# Substitutions in a minibinder against a YokE-like PH domain-containing protein

The starting design is a 63-residue, three-helix minibinder against a YokE-like PH domain-containing protein from Steroidobacteraceae. All structures and binding effects described here are computed, not measured, and may be mistaken.

Target sequence: MSDWPHSVIQAAVLQYIRSHLKQSDWSFTQLGVVHDALARVIQLNPGELCVVSCFIDGQRWYVMTTTRVFGIYRGTRFEFSPLHVRKCIWGDFKQEGRVQIEVAEVQLIGGDKVTLAYEAGFASIAPIYYERFWHTRYPTLPRD

Starting design: MSKEYKTAREFVLANTAWTKSQGRIPTEDDVYLLKLAVMNLFPNLSKKEVKEQVKLIRKELRK

This is the structural model for those sequences.
Amino acid sequence: MSDWPHSVIQAAVLQYIRSHLKQSDWSFTQLGVVHDALARVIQLNPGELCVVSCFIDGQRWYVMTTTRVFGIYRGTRFEFSPLHVRKCIWGDFKQEGRVQIEVAEVQLIGGDKVTLAYEAGFASIAPIYYERFWHTRYPTLPRD
Amino acid sequence: MSKEYKTAREFVLANTAWTKSQGRIPTEDDVYLLKLAVMNLFPNLSKKEVKEQVKLIRKELRK
Repeated sequence: MSDWPHSVIQAAVLQYIRSHLKQSDWSFTQLGVVHDALARVIQLNPGELCVVSCFIDGQRWYVMTTTRVFGIYRGTRFEFSPLHVRKCIWGDFKQEGRVQIEVAEVQLIGGDKVTLAYEAGFASIAPIYYERFWHTRYPTLPRD
Repeated sequence: MSKEYKTAREFVLANTAWTKSQGRIPTEDDVYLLKLAVMNLFPNLSKKEVKEQVKLIRKELRK
């Protein structure tokens, strides 16, 4: 996984997400590119490619890449590897018209927890299937 | 790092060779990852053509 070229990882994860989409005209979430609002203020590592990005506002955003997930939730910066995620609790992600933004709890191997906000409804497929790709594909990877 | 490939076959041959060069035994997870990448990068392939590329992926990884 970390030994794959970034472009191969990006293509594979994007296809996995897109194969589950019904629509992609979303308010805060973008696939395959860093959200315009973030492009000038974040820096990806050499070769690192964006898979999902979400910008709700300056206090609630994330970027999910070929190697990591990073962002801000209410002033707290987070960064973790998708390989280190033990479980995600997504809350009311379907949200048929009631709540546009939802909060997830990411439980990491080793016991740490991360809170992030994401766009609910059809757009929730992006971060949910990003996490599911890594968890499903590498169920036997070491956990701390 | 990233190279653009004109055909799915070129992509498959290069990336299965790269996979084998990593010093570990390829698995069905590698096959599935490469299948997804082929579908994303060459979206006009038919289902039959994708199946043919998956057969090629398995063949090359077993060598």

Binder helix 1 and the following loop lie against the target's N-terminal loop, around Asp3, Trp4 and Pro5. Helix 2 runs from target Trp4 along the target helix bearing Ala11, Ala12, Gln15 and Tyr16, and also reaches target Phe133 and Arg137. Below, residues belong to the binder unless marked as the target's.

## Glutamate for Trp18, aspartate for Ala37, methionine for Leu41

The first mutant has glutamate in place of Trp18, aspartate in place of Ala37 and methionine in place of Leu41. Trp18 covers target Asp3, Trp4 and Pro5, Ala37 grazes target Val8, Ala11 and Ala12, and Leu41 touches target Ala11.

Predicted binding is greatly reduced, and the starting design remains the running best. The mutant cannot be placed reliably on the target. New charges at largely nonpolar contacts may be responsible, but no substitution is isolated.

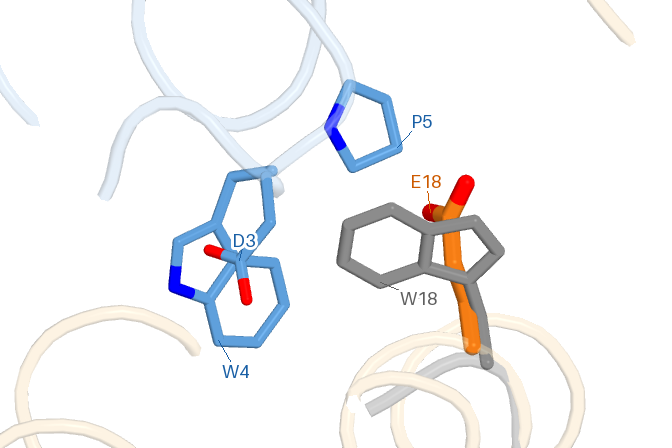
Glutamate in place of Trp18, overlaid on the earlier pose near target Asp3, Trp4 and Pro5, with the old side chain gray, the new orange and the target's residues blue. Dashes in these pictures mark polar contacts in a single prediction; the description keeps to bonds found in a majority of the models.

## Isoleucine for Leu33

Isoleucine in place of Leu33 alters a helix 2 residue resting on target Trp4 and Ala12. The modelled interaction gets much stronger, making this the running best. Ile33 keeps only the contact with target Trp4, so the contacts do not explain the gain; its branching near the backbone may fit better.

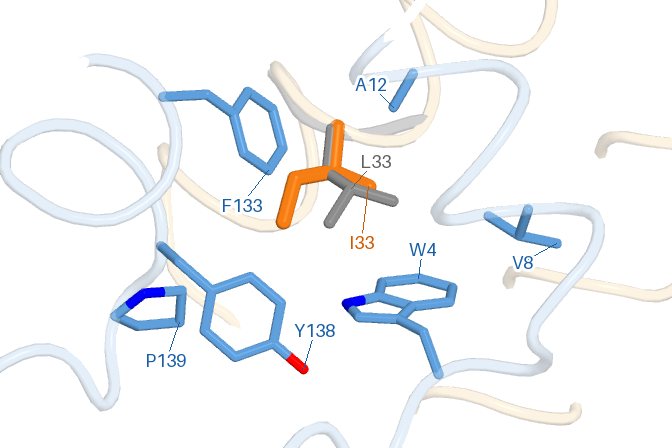
Isoleucine in place of Leu33, with target Trp4, Val8, Ala12, Phe133 and Tyr138.

## Glutamate for Lys3, isoleucine for Thr19, lysine for Arg62

This mutant carries glutamate in place of Lys3, isoleucine in place of Thr19 and lysine in place of Arg62. Only Thr19, in helix 1, steadily touches the target, at Trp4.

The combination is predicted to boost binding and becomes the running best. Ile19 spans target Asp3 and Trp4, while Gln22 and Arg24 settle against that aspartate. Trp18 trades its packing against both target residues for a hydrogen bond to the backbone of target Asp3. A closer fit around this loop may help, though no single substitution can be credited.

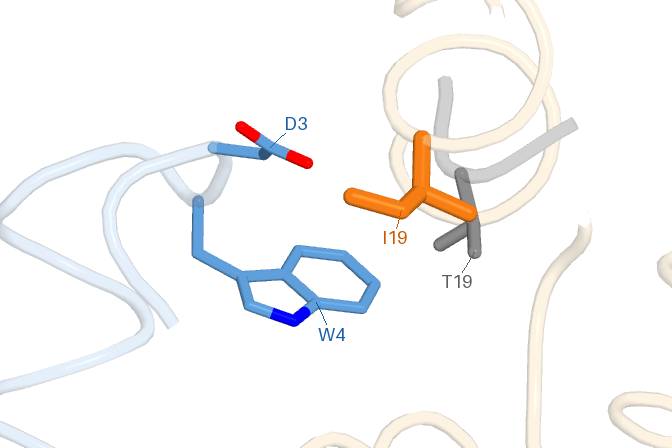
Isoleucine in place of Thr19, beside target Asp3 and Trp4.

## Isoleucine for Asn15, lysine for Arg24, leucine for Asp30

Here isoleucine stands in place of Asn15, lysine in place of Arg24 and leucine in place of Asp30. Asn15 brushes target Trp4, Pro5 and Val8, the loop residue Arg24 forms a salt bridge with target Asp3, and Asp30 hydrogen-bonds to target Trp4.

Together they are predicted to diminish binding sharply and are dropped. Ile15 meets target Pro5 and Leu30 touches target Trp4, but Lys24 makes no lasting contact. Losing the salt bridge and hydrogen bond plausibly outweighs the added nonpolar surface.

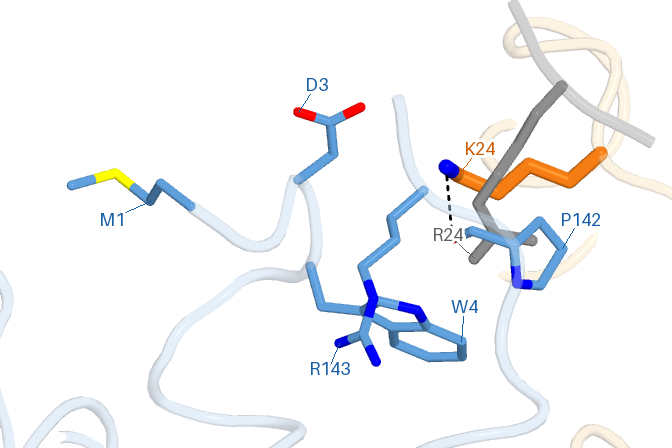
Lysine in place of Arg24, with target Met1, Asp3 and Trp4.

## Tyrosine for Leu36

Leu36, in helix 2, nestles among target Ala12, Gln15, Tyr16 and Phe133. With tyrosine in its place, the modelled interaction gets far weaker, so leucine stays. Tyr36 loses target Phe133, and Asn40 loses a backbone hydrogen bond to target Gln15. The ring may be too bulky here.

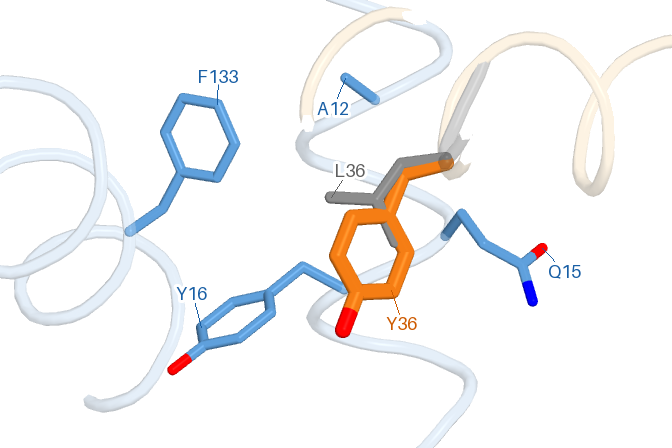
Tyrosine in place of Leu36, among target Ala12, Gln15, Tyr16 and Phe133.

## Leucine for Glu4, valine for Ile19, histidine for Leu36

Leucine in place of Glu4 accompanies valine in place of Ile19 and histidine in place of Leu36. Glu4 has no stable target contact, Ile19 touches target Asp3 and Trp4, and Leu36 occupies the site just described.

The set is predicted to be severely damaging and is not kept. Leu4 gains no contact, Val19 loses target Asp3, and His36 loses target Phe133. Trp18 also gives up its hydrogen bond. A looser hold on the loop or a polar ring at position 36 could contribute.

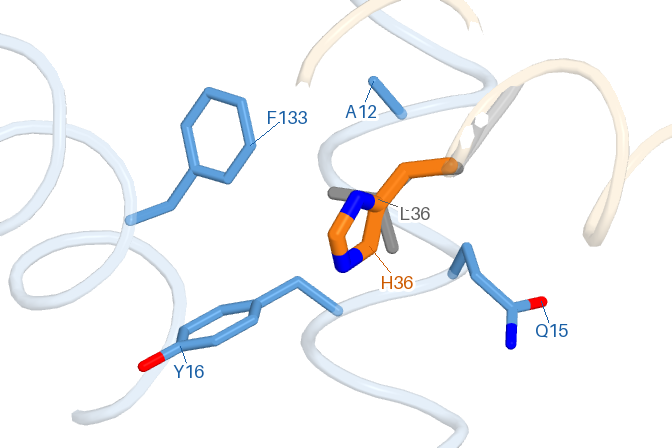
Histidine in place of Leu36, with target Ala12, Gln15, Tyr16 and Phe133.

## Tyrosine for Asn15, phenylalanine for Trp18, methionine for Ala37

This mutant has tyrosine in place of Asn15, phenylalanine in place of Trp18 and methionine in place of Ala37. Asn15 and Ala37 only skim the target, whereas Trp18 hydrogen-bonds to target Asp3 and rests on target Pro5.

Predicted binding is much reduced, and the running best stands. No dependable bound arrangement emerges. Phenylalanine cannot donate the hydrogen bond, and the larger residues at 15 and 37 may crowd the interface.

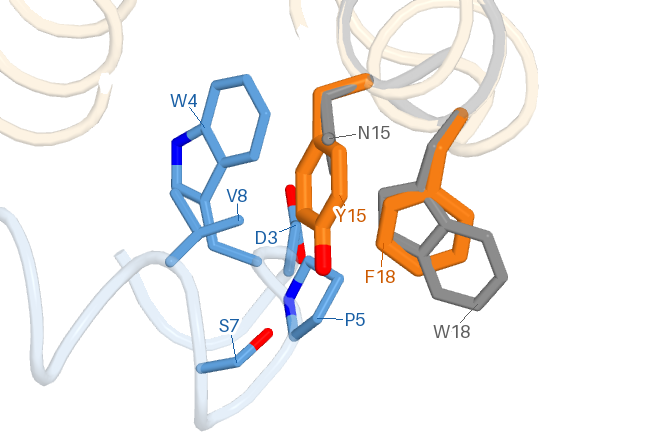
Tyrosine in place of Asn15 and phenylalanine in place of Trp18, overlaid on the earlier pose near target Asp3, Trp4, Pro5 and Val8.

## Tryptophan for Phe11, arginine for Asn15, histidine for Arg24

Tryptophan in place of Phe11 comes with arginine in place of Asn15 and histidine in place of Arg24. Phe11 touches target Val8, Asn15 grazes it, and Arg24 pairs with target Asp3.

The modelled interaction gets much weaker, and none of the substitutions is retained. The mutant's placement is uncertain, so crowding and a lost salt bridge are only possible explanations.

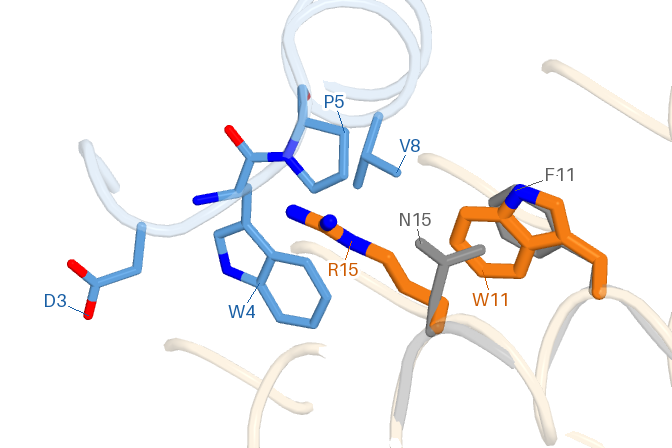
Arginine in place of Asn15 and tryptophan in place of Phe11, overlaid on the earlier pose near target Asp3, Trp4, Pro5 and Val8.

## Histidine for Trp18

Histidine in place of Trp18 changes the ring that meets target Pro5 and the backbone of target Asp3. It is predicted to be tolerated, without gain, and Trp18 stays. His18 preserves both interactions, suggesting that a smaller ring with an NH donor suffices.

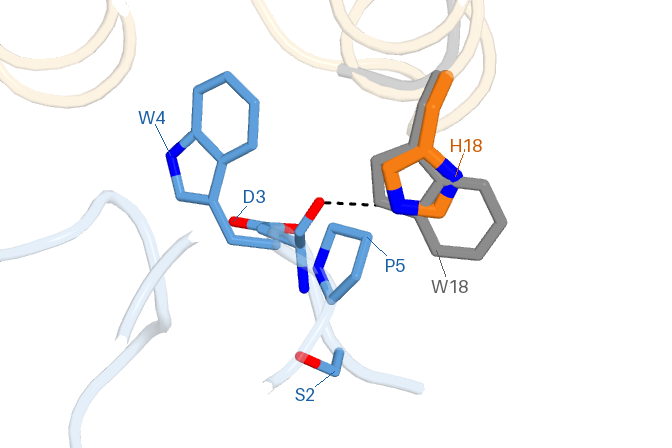
Histidine in place of Trp18, beside target Ser2, Asp3, Trp4 and Pro5.

## Leucine for Ile19, aspartate for Tyr32, methionine for Leu34

This mutant combines leucine in place of Ile19, aspartate in place of Tyr32 and methionine in place of Leu34. Ile19 touches target Asp3 and Trp4, Tyr32 target Arg137, and Leu34 target Trp4.

Predicted binding is essentially unchanged, and the running best is kept. Leu19 and Met34 still meet target Trp4, but Leu19 and Gln22 lose target Asp3. Asp32 forms a salt bridge with target Arg137 as Asp29 loses its own, so gains and losses may cancel.

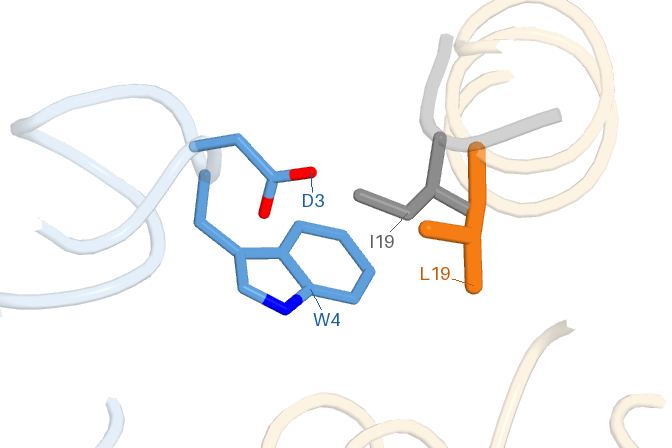
Leucine in place of Ile19, beside target Asp3 and Trp4.

## Glutamate for Leu36

Glutamate in place of Leu36 brings a charge to the contact with target Ala12, Gln15, Tyr16 and Phe133. It is predicted to diminish binding greatly and is discarded. Glu36 loses both aromatic partners, and a carboxylate is probably costly to bury here.

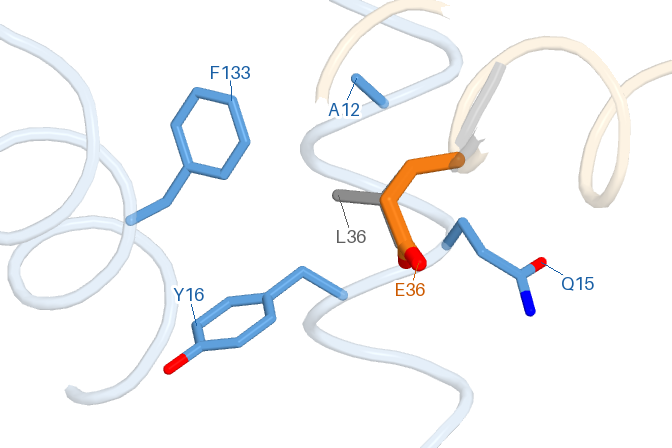
Glutamate in place of Leu36, with target Ala12, Gln15, Tyr16 and Phe133.

## Valine for Leu36

Valine in place of Leu36 puts a shorter nonpolar side chain against the same target residues. Predicted binding is sharply reduced, and leucine is retained. The complex cannot be modelled with confidence, but the result suggests that reach and shape matter alongside hydrophobicity.

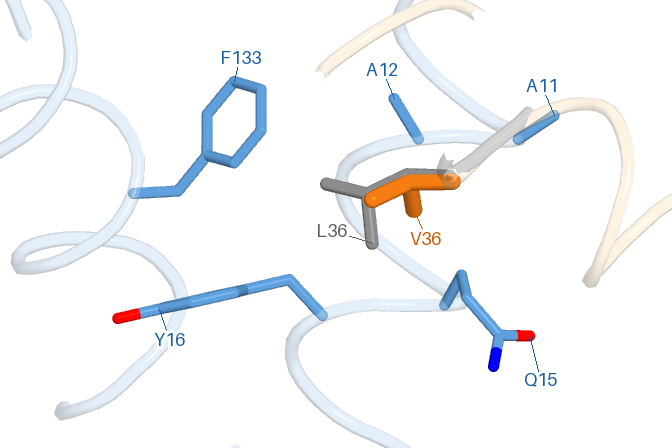
Valine in place of Leu36, overlaid on the earlier pose near target Ala12, Gln15, Tyr16 and Phe133.

## Alanine for Asn15

Asn15 lightly touches target Trp4, Pro5 and Val8. With alanine in its place, the modelled interaction holds about level, and the mutant is not adopted. Ala15 just grazes target Trp4, while Met1 gains target Val8 and Trp18 regains target Trp4. The amide appears dispensable.

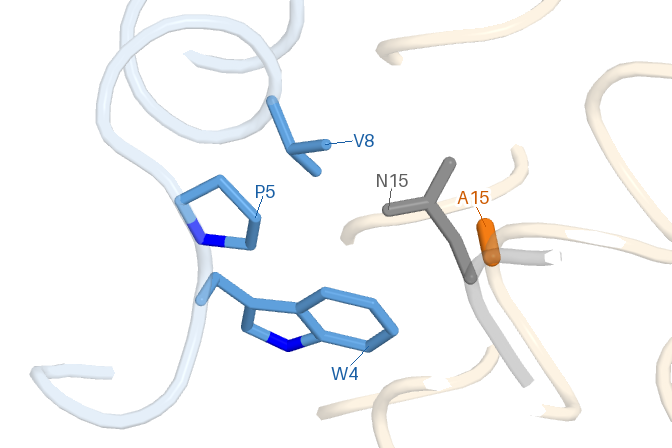
Alanine in place of Asn15, near target Trp4, Pro5 and Val8.

## Isoleucine for Asn40

Asn40, in helix 2, lies against target Ala11 and Gln15, with a backbone hydrogen bond to the latter. Isoleucine in its place is predicted to be highly damaging and is rejected. Ile40 adds a contact with target Leu14 but lacks the hydrogen bond. Branching near the backbone may fit poorly here.

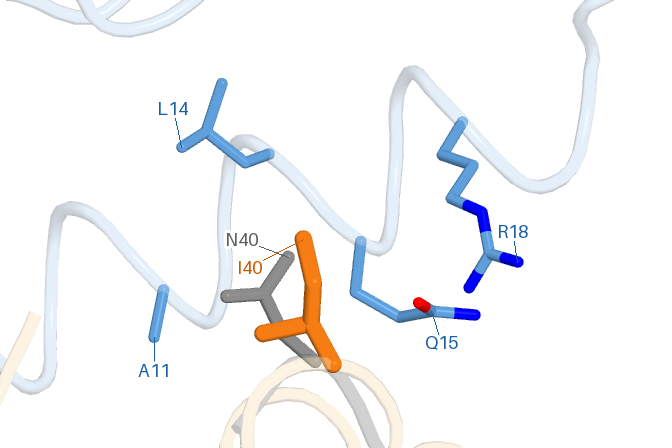
Isoleucine in place of Asn40, with target Ala11, Leu14, Gln15 and Arg18.

## Lysine for Leu34

Lysine in place of Leu34 changes a helix 2 neighbour of target Trp4. The modelled interaction gets far weaker, so Leu34 remains. No reliable binding geometry is found; a charge may disrupt the nonpolar packing around target Trp4 or within the binder.

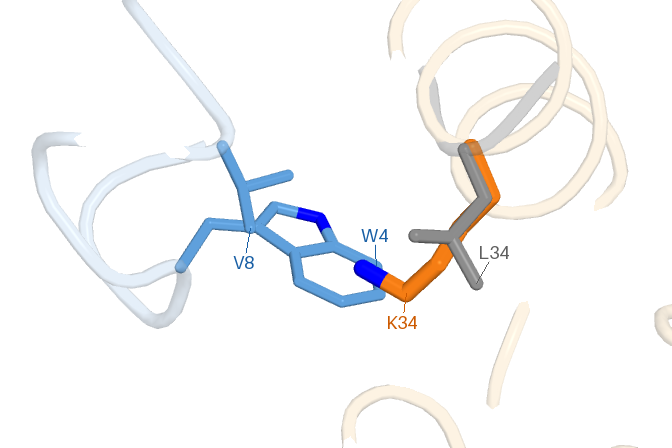
Lysine in place of Leu34, overlaid on the earlier pose near target Trp4 and Val8.

## Threonine for Asp29

Asp29, in helix 2, forms a salt bridge with target Arg137. Threonine in its place leaves predicted binding about the same and is not carried forward. Thr29 touches target Arg137 and Tyr138 and hydrogen-bonds to that arginine's backbone. This may offset losing the salt bridge and Asn40's hydrogen bond.

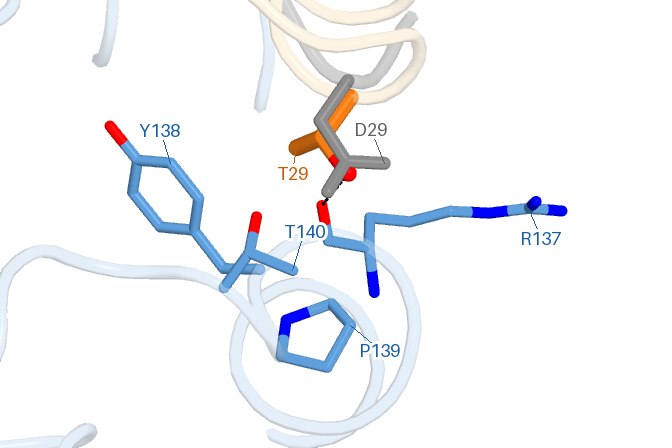
Threonine in place of Asp29, near target Arg137, Tyr138, Pro139 and Thr140.

## Leucine for Gln53

Leucine in place of Gln53 alters a helix 3 position with no persistent target contact. The substitution is predicted to be advantageous, and the mutant becomes the running best. Leu53 also stays off the target, but Ala37 now presses on target Val8, while Phe11 loses that residue and Leu36 loses target Phe133. The effect is presumably indirect, perhaps through the packing of the binder's helices.

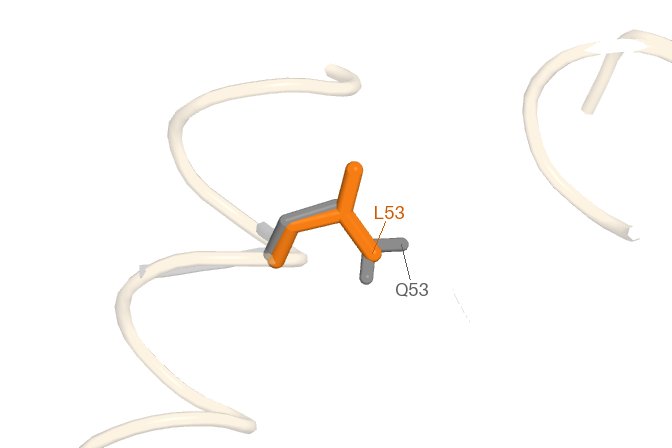
Leucine in place of Gln53, with no target residue near enough to draw.

## Tyrosine for Asn40

Tyrosine in place of Asn40 introduces a ring at the contact with target Ala11 and Gln15. Predicted binding is effectively unchanged, so Asn40 stays. Tyr40 lacks the backbone hydrogen bond but extends to target Leu14 and Arg18. This wider reach may compensate where isoleucine could not.

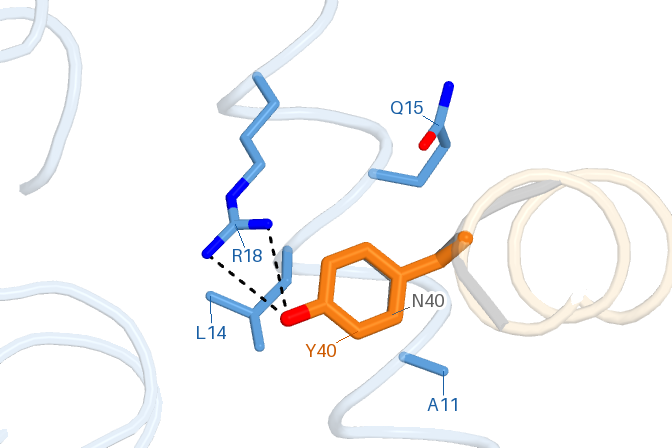
Tyrosine in place of Asn40, with target Ala11, Leu14, Gln15 and Arg18.

## Lysine for Gln22

Gln22, in helix 1, rests against target Asp3. Lysine in its place is predicted to be tolerated but no better, leaving the running best as it is. Lys22 keeps the contact without forming a salt bridge, which may be why its charge adds little.

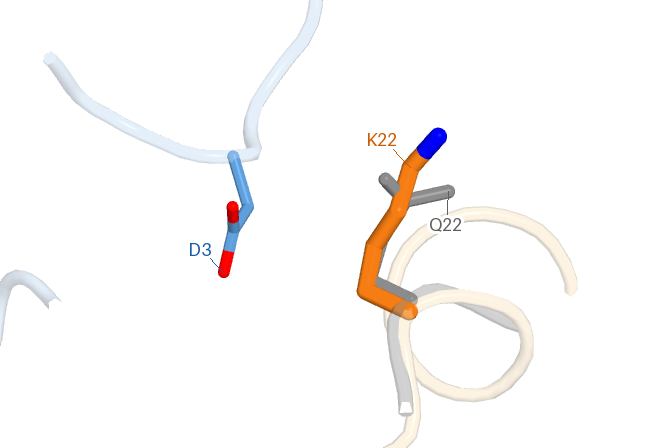
Lysine in place of Gln22, beside target Asp3.

## The final design

The overall best has glutamate in place of Lys3, isoleucine in place of both Thr19 and Leu33, leucine in place of Gln53 and lysine in place of Arg62. Its predicted binding is greatly improved over the start, and its interface is modelled with confidence.

Final sequence: MSEEYKTAREFVLANTAWIKSQGRIPTEDDVYILKLAVMNLFPNLSKKEVKELVKLIRKELKK

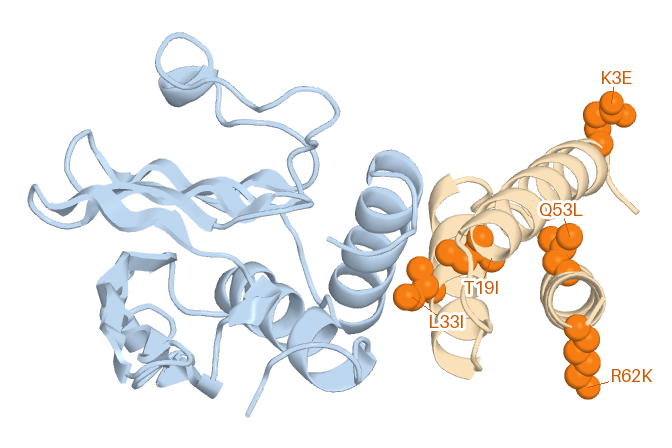
The final complex, with the target pale blue, the binder pale orange and side chains that differ from the start as orange spheres.

## What the predictions favor

The predictions favor a binder that surrounds target Trp4 with nonpolar side chains at 19, 33 and 34, with isoleucine clearly preferred to leucine at 33. Polar partners complete this site: Asp30 for target Trp4, Arg24 for the charge of target Asp3, and tryptophan or histidine at 18 for that aspartate's backbone.

Along the target helix, they favor leucine at 36 and asparagine or tyrosine at 40, supported by Ala37, Met39 and Leu41. Leucine at 53 appears to help from outside the interface, while positions 15, 22, 29 and 32 accept some variation.

They disfavor tyrosine, glutamate or valine at 36, lysine at 34 and isoleucine at 40. Histidine at 36, larger residues at 37 and removal of the polar contacts at 18, 24 and 30 also look risky, although that evidence comes only from combined substitutions.